Designing a nanobody against a glucose-specific EIIA protein

A histidine set among methionine and phenylalanine side chains marked the surface of this target, the glucose-specific EIIA component of the phosphoenolpyruvate-dependent sugar phosphotransferase system from Lactobacillaceae.

Target sequence: MFNFLKKKTNKVSFVAPATGQAMPITDVSDEMFSQKIMGDGYAVKPTSDDLYAPVSGSITSVFPTKHAISFKTPEGLEVLFHMGVDTVELKGAPFNLSVSEGQSVAAGDSLGTMDRSKISAAGKSDELIVVFTNTDLISSVSVVAKASIKHGDSLGEVTLVS

Starting nanobody, 123 residues: EVKLVESGGGLVQPGGSLRLSCAASGGIFSIDVMGWYRQTPGKQRDLVADILNVRSINYGDSVKGRFTISRDNTKNTVYLQMNSLKPEDTAVYYCARSNFLLFRRNRSDYAYWGQGTQVTVSS

Co-folded model of the target and the binder:
Amino acid sequence: MFNFLKKKTNKVSFVAPATGQAMPITDVSDEMFSQKIMGDGYAVKPTSDDLYAPVSGSITSVFPTKHAISFKTPEGLEVLFHMGVDTVELKGAPFNLSVSEGQSVAAGDSLGTMDRSKISAAGKSDELIVVFTNTDLISSVSVVAKASIKHGDSLGEVTLVS
Amino acid sequence: EVKLVESGGGLVQPGGSLRLSCAASGGIFSIDVMGWYRQTPGKQRDLVADILNVRSINYGDSVKGRFTISRDNTKNTVYLQMNSLKPEDTAVYYCARSNFLLFRRNRSDYAYWGQGTQVTVSS
Repeated sequence: MFNFLKKKTNKVSFVAPATGQAMPITDVSDEMFSQKIMGDGYAVKPTSDDLYAPVSGSITSVFPTKHAISFKTPEGLEVLFHMGVDTVELKGAPFNLSVSEGQSVAAGDSLGTMDRSKISAAGKSDELIVVFTNTDLISSVSVVAKASIKHGDSLGEVTLVS
Repeated sequence: EVKLVESGGGLVQPGGSLRLSCAASGGIFSIDVMGWYRQTPGKQRDLVADILNVRSINYGDSVKGRFTISRDNTKNTVYLQMNSLKPEDTAVYYCARSNFLLFRRNRSDYAYWGQGTQVTVSS
């Protein structure tokens, strides 16, 4: 018997959605994220305006205000990519996204840009927050302990309940 | 376009029960804050309950222990189970929905409102 690629189908890999500094979700400056009310996840403090897909899957929504994108992975994991804190109030001004609802992406694919100087000028935080929202499906989230990261770097994996 | 439609209001005797429903369309229901407010003539709308998910629910003080808010994300519907109804619960009840991923829950932070449903508690 022959097993070429026996991958655990109960794990979903995720990557850095931007170049910058990795941070645990518990350090995010908004309590709904940092207390994991929205789910477990990870964050990046970006040093570049360029944005990249944190997971492979399909885009299930691009929010009208452009500050968030939701994904569904082939394994059924639901992922929310939230760009900045309270940035909905900027009504899309900082965001230039090159993707649309229904589109398939691979982890690390370009999503567009977020103008960090506009966010800073509005007195808001530019943390990039990735949340795994269907918590009943999730056994654990493992984040690699790494401070400095480049976009597309593997940052860890979600283990799904069997 | 976001639209909210309330149902389930009516006339009920004191001590009775009613279940309100709010059907939501447009946007992404599962990640928005949903709420119920009520209003009597000449007064502002008062919080009854709001919900993000089962870990994040608020109640107005006068309804704690009697009312239960819940949501069914597969049906894009939020519910208000009202038990042990009192005459002072008589009001128009409004469904409210936050702007996308805005988690502040003050009355002025809700972007969308239904037309309301009348609840009358009287013998």

All structures and binding outcomes here were predicted by computation, and none was measured. Each round made changes to the parent, meaning the best nanobody so far, and was judged against it. CDR1, CDR2 and CDR3 denote the nanobody's three binding loops.

1. F100P+L101G, in CDR3, was predicted to leave binding about the same. Two large hydrophobic residues gave way to a rigid proline and a flexible glycine. Neither this variant nor the starting design could be placed reliably on the target, so contacts offered no explanation. The starting design remained the parent.

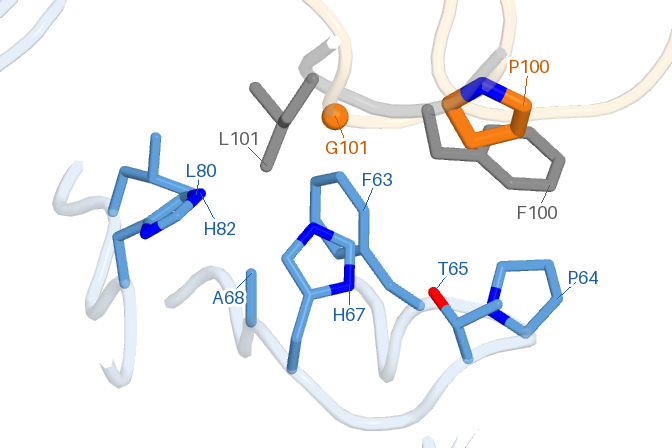
F100P+L101G near target F63, H67 and H82, with old side chains gray, new ones orange and target residues blue. Only one of the repeated predictions is pictured each time, with dashes for its possible hydrogen bonds; the description keeps to bonds found in a majority of the models.

2. N53D+N99D was predicted to weaken binding. Asparagines in CDR2 and CDR3 became aspartates, adding two negative charges with little difference in shape. The binding position stayed uncertain, and neither change could be singled out.

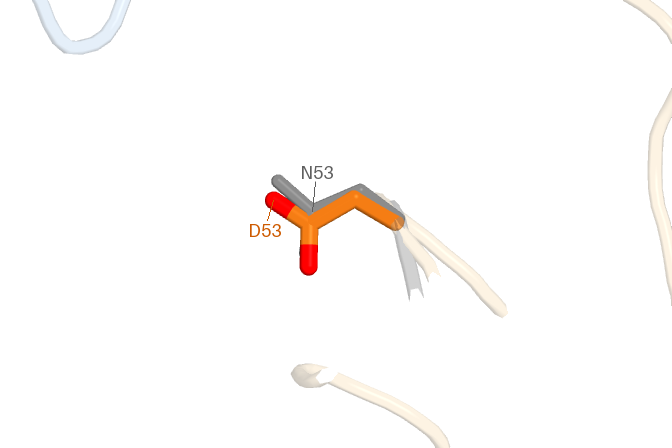
N53D, with the old binder laid onto the new pose and no target residue near enough to draw.

3. Weaker binding was predicted for S30V+F103H+R107H. A CDR1 hydroxyl was lost, and histidines replaced a phenyl ring and a positive charge in CDR3. Without a dependable model of the complex, the cause remained open.

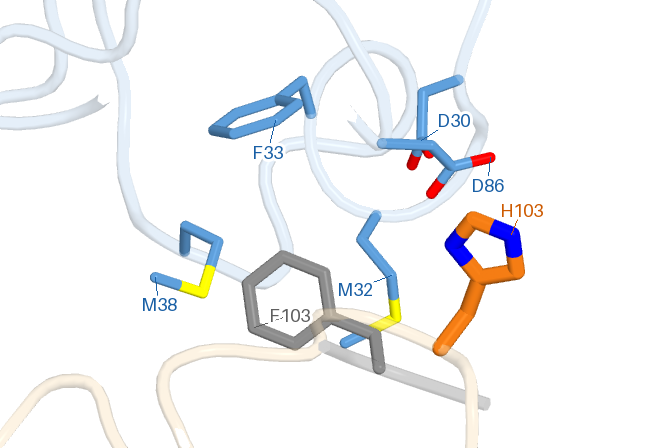
F103H beside target D30, M32 and F33.

4. N53S+F100L lowered predicted binding as well. Both side chains became smaller, one staying polar and the other hydrophobic. Again no clear interface emerged to interpret, and the starting design was retained.

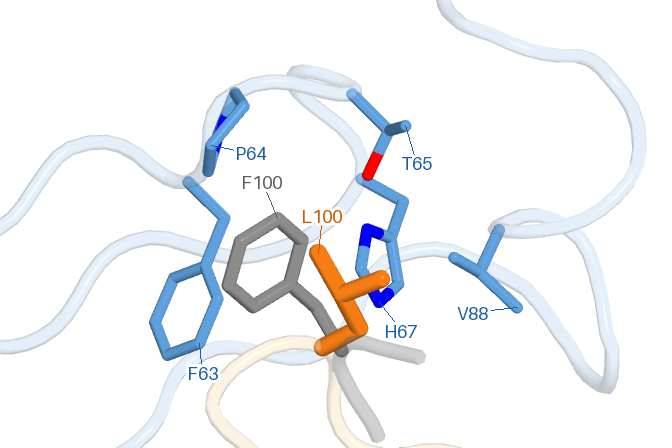
F100L near target F63, P64 and H67.

5. N99D+F100Y+L101I was predicted to strengthen binding, and became the parent. The nanobody now took up a definite position. Its Y100 lay against target F63 and P64, whose rings suit an aromatic partner, while D99 grazed target S61 and I101 grazed target F63. Tyrosine made the fullest contact, but the gain belonged to the three changes together.

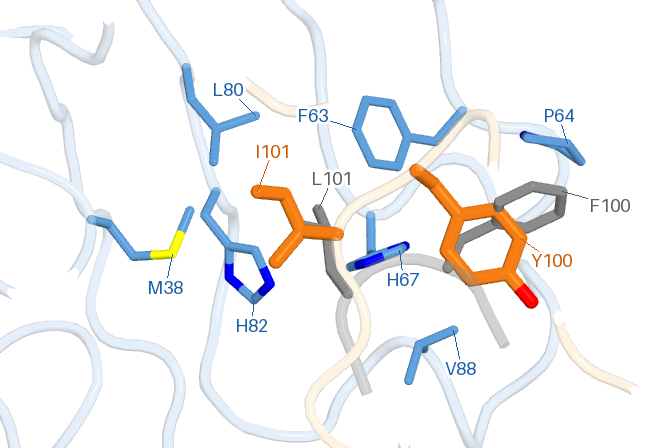
F100Y+L101I among target M38, F63, P64 and L80.

6. Reverting two of those residues with D99N+Y100F was predicted to weaken binding. The parent's contacts with target S61, F63 and P64 could no longer be assigned. Isoleucine at 101 was therefore insufficient alone, which suggested that the aspartate's charge, the tyrosine's hydroxyl or both had helped.

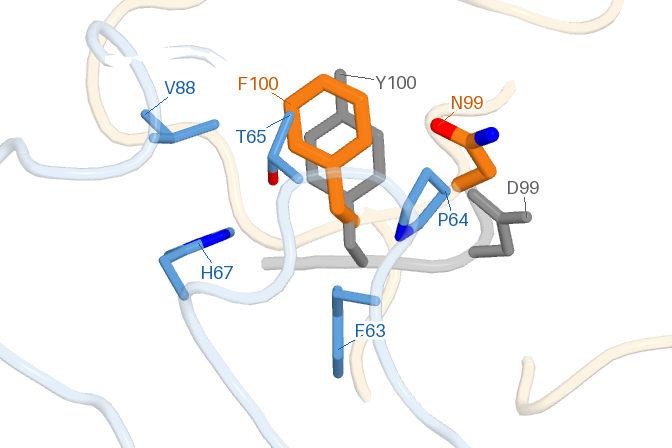
D99N+Y100F near target F63, P64 and V88.

7. For S56F+I101Y, the prediction was weaker binding. In the parent, S56 in CDR2 had only brushed target M32 and I37, as I101 had target F63. Larger rings can fill such loose contacts, but here the placement became uncertain, perhaps because one or both lacked room.

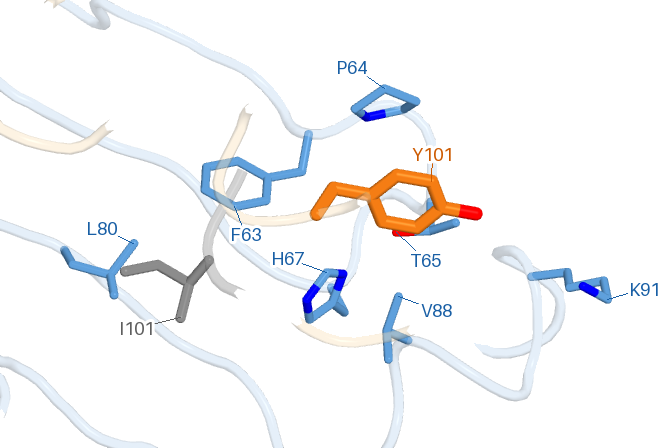
I101Y laid onto the parent's pose, near target F63, H67 and V88.

8. N53E+Y100W+R104Y was predicted to weaken binding greatly. N53 had hydrogen-bonded to the backbone of target I37, Y100 had rested on target F63 and P64, and R104 had just reached target E89. No reliable complex remained. Glutamate lacks asparagine's side-chain hydrogen-bond donor and tryptophan needs more space than tyrosine, so either could have contributed, as could the lost positive charge.

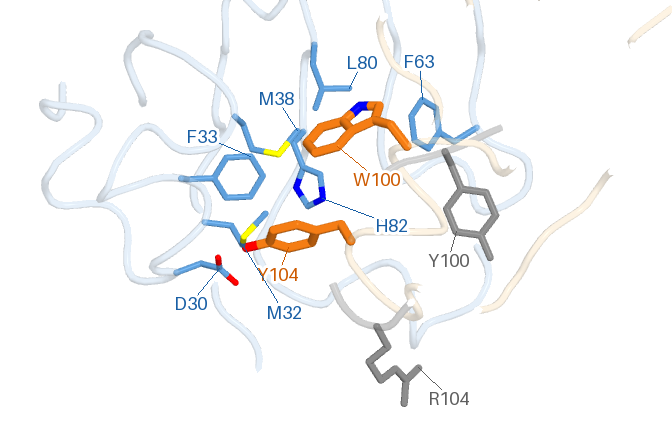
Y100W+R104Y laid onto the parent's pose, with target M32, F33 and F63.

9. With I101G+R105L+Y110L, predicted binding weakened and the nanobody lost its defined position. I101 had made only a glancing contact with target F63, and neither R105 nor Y110 had touched the target consistently. The contacts thus explained little, though an effect on the shape of CDR3 was possible.

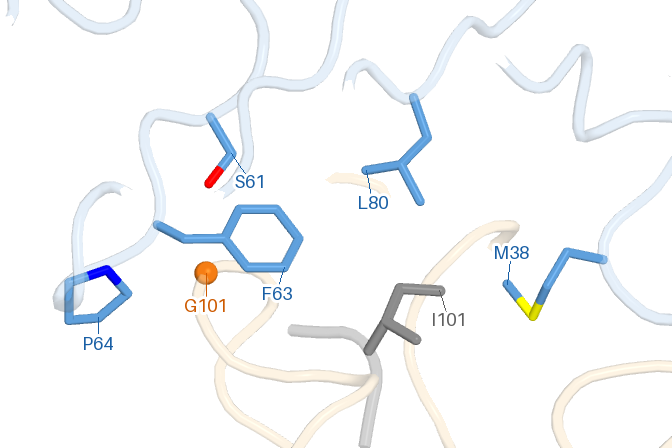
I101G laid onto the parent's pose, near target S61, F63 and P64.

10. S30V+Y100P+I101G was predicted to strengthen binding greatly, and all three changes were carried forward. The nanobody shifted on the target. S30 had hydrogen-bonded to target E78 and T133, whereas V30 lay against the nonpolar target M38. P100 kept tyrosine's contact with target F63 and traded target P64 for H67, which it also hydrogen-bonded through its backbone. G101 lightly touched target H82 and D86. Elsewhere, F29 moved from target T60 to F63, I31 left target T133, L52 met target M32, and D99 met target V88. This more hydrophobic footprint plausibly drove the gain. The same proline and glycine had brought no benefit in round 1, suggesting that V30, D99 or both mattered too.

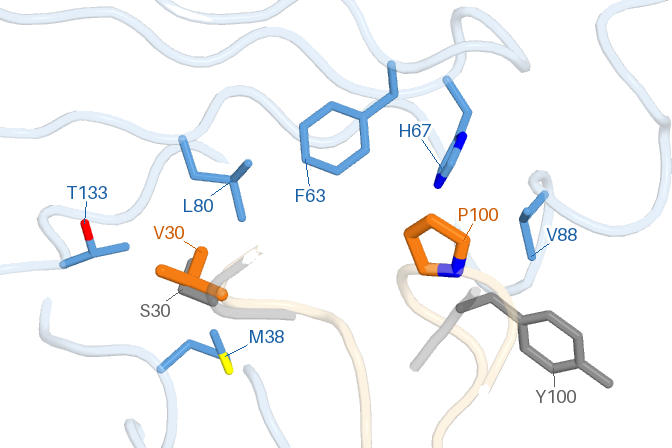
S30V+Y100P, with the old binder laid onto the new pose, near target M38, F63 and H67.

11. V30I+I31L, in CDR1, strengthened predicted binding and gave the next parent. Residue 30 exchanged target M38 for T133. Where I31 had touched target M38 and F63, L31 reached target F63, L80 and H82, and P100 gained a contact with target V88. Leucine branches farther from the backbone than isoleucine, which may have suited this largely nonpolar patch, although the two changes were not separated.

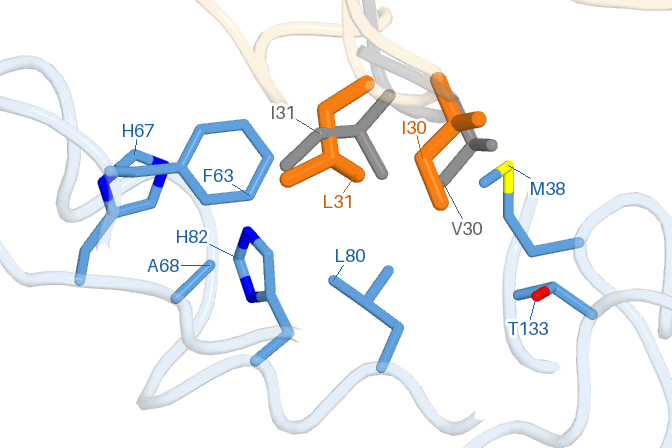
V30I+I31L among target M38, F63, L80, H82 and T133.

12. Much weaker binding was predicted for I30E+S56T, which had no well-defined position on the target. I30 had rested on target T133, and a glutamate there may have been costly to shield from water. Threonine also added a branch where S56 had skimmed target M32 and I37, so the cause could have been shared.

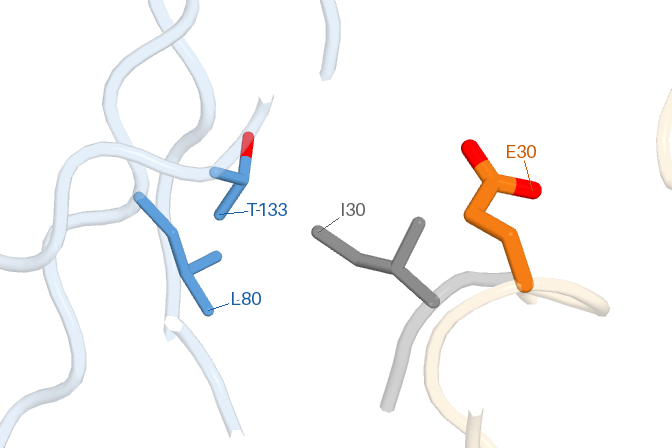
I30E laid onto the parent's pose, beside target L80 and T133.

13. L52I+P100E+L102Y was predicted to weaken binding sharply. All three positions had been engaged: L52 with target M32 and M38, P100 with target F63, H67 and V88, and L102 with target D86 and E89. The variant could not be placed with confidence. Replacing proline freed the backbone and put a charge beside nonpolar groups, one plausible cause among the three changes.

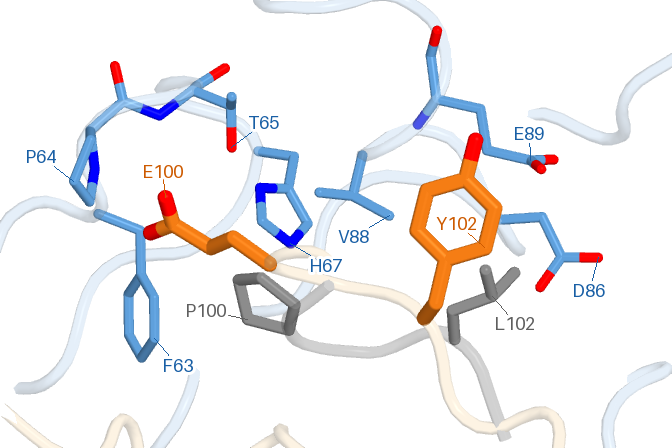
P100E+L102Y laid onto the parent's pose, near target F63, H67, V88 and E89.

14. N53Q+F103Y brought a large predicted weakening. N53 had bonded to the backbone of target I37, and F103 had nestled against target D30, M32 and F33. Adding just a methylene and a hydroxyl left no trustworthy arrangement. The longer amide may have overshot its partner, or the hydroxyl may have fitted poorly against that target loop.

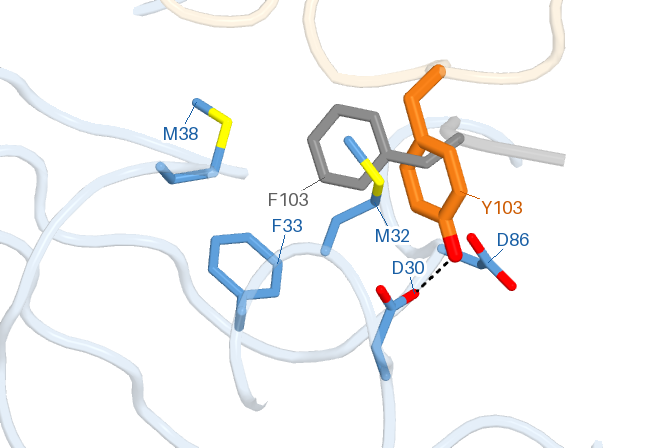
F103Y beside target D30, M32 and F33.

15. I30S+L31I+L102D was predicted to weaken binding severely. S30 and D102 made no lasting contacts, and I31 touched target M38, F63 and L80 but missed H82. P100 gained target P64 while losing both its packing and its hydrogen bond with target H67, and D99 left target V88. Repulsion between D102 and the acidic target D86 and E89 may have displaced CDR3.

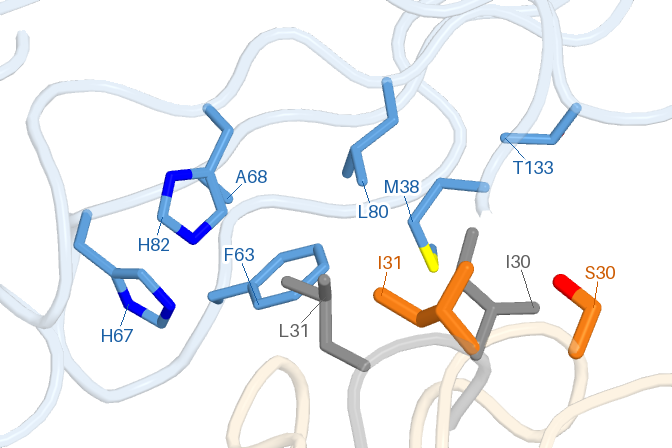
I30S+L31I near target M38, F63, L80 and T133.

16. Predicted binding fell steeply with R55M+D99I+L102Y. R55 had lain against target I37 and hydrogen-bonded to its backbone, whereas M55, lacking a side-chain donor, only brushed target Q35 and I37. I99 scarcely reached target V88, and Y102 met target V88 and E89 in place of leucine's D86 and E89. L31 lost target H82, and P100 lost target H67, whose hydrogen bond passed to the backbone of G101. The added hydrophobic bulk apparently did not make up for the disturbed fit.

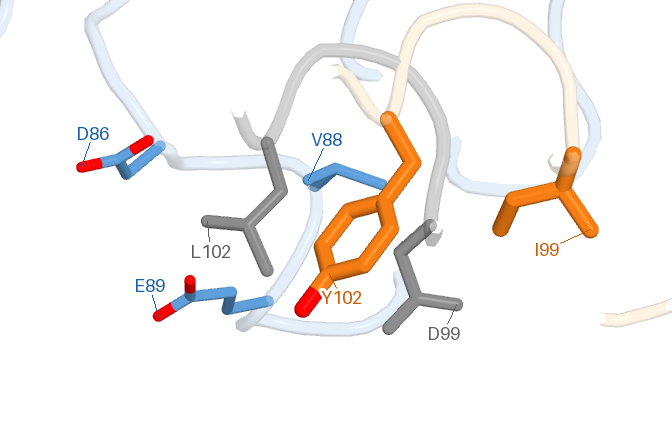
D99I+L102Y beside target D86, V88 and E89.

17. L31I+R105L was predicted to weaken binding greatly, leaving the nanobody's placement unresolved. L31 had contacted target F63, L80 and H82, while R105 had only grazed target M32. Isoleucine at 31 had allowed a defined complex in round 10, so these contacts did not fully explain the loss. R105L had also appeared in round 9, hinting at an indirect role for the arginine, but it was never tested alone.

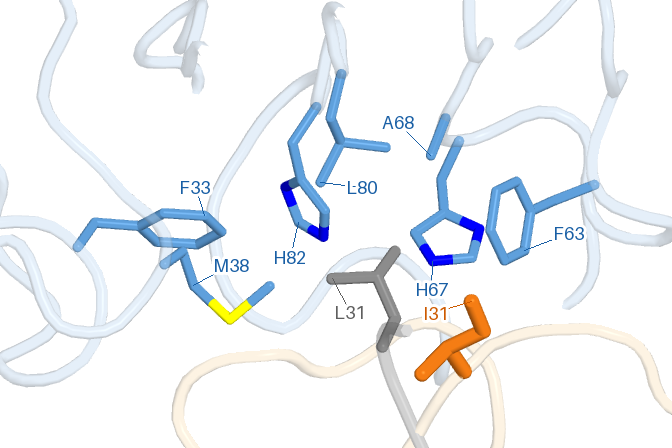
L31I laid onto the parent's pose, near target F63, L80 and H82.

The best design was the one from round 11, carrying S30I+I31L+N99D+F100P+L101G relative to the start. It had a confidently modelled interface and was predicted to bind far more strongly than the starting nanobody.

Final sequence: EVKLVESGGGLVQPGGSLRLSCAASGGIFILDVMGWYRQTPGKQRDLVADILNVRSINYGDSVKGRFTISRDNTKNTVYLQMNSLKPEDTAVYYCARSDPGLFRRNRSDYAYWGQGTQVTVSS

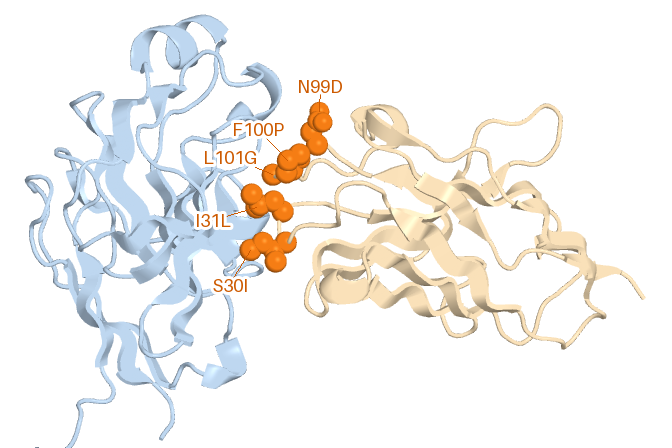
The whole final complex, with the target pale blue, the binder pale orange and side chains that differ from the start as orange spheres.

The predictions favored a binder that covered target F63 and its neighbors with closely fitted nonpolar side chains. In CDR1, this meant an aromatic F29 on target F63, an aliphatic I30 on target T133, and L31 reaching target F63, L80 and H82. In CDR3, it meant D99 beside target V88 and a compact P100 and G101 pair, with the proline's backbone hydrogen-bonded to target H67. These residues were favored in combination, since no change was tried singly.

Residues kept from the start completed the modelled interface. Hydrophobic L52 covered target M32 and M38, aromatic F103 met target D30, M32 and F33, and the donors N53 and R55 bonded to the backbone of target I37. At the acidic target D86 and E89, L102 supplied packing and R104 a complementary positive charge for salt bridges. The predictions disfavored combinations that put acids at binder positions 30, 53, 100 or 102, removed the CDR2 donors, replaced R105 with leucine, or introduced tyrosine at positions 101 to 104.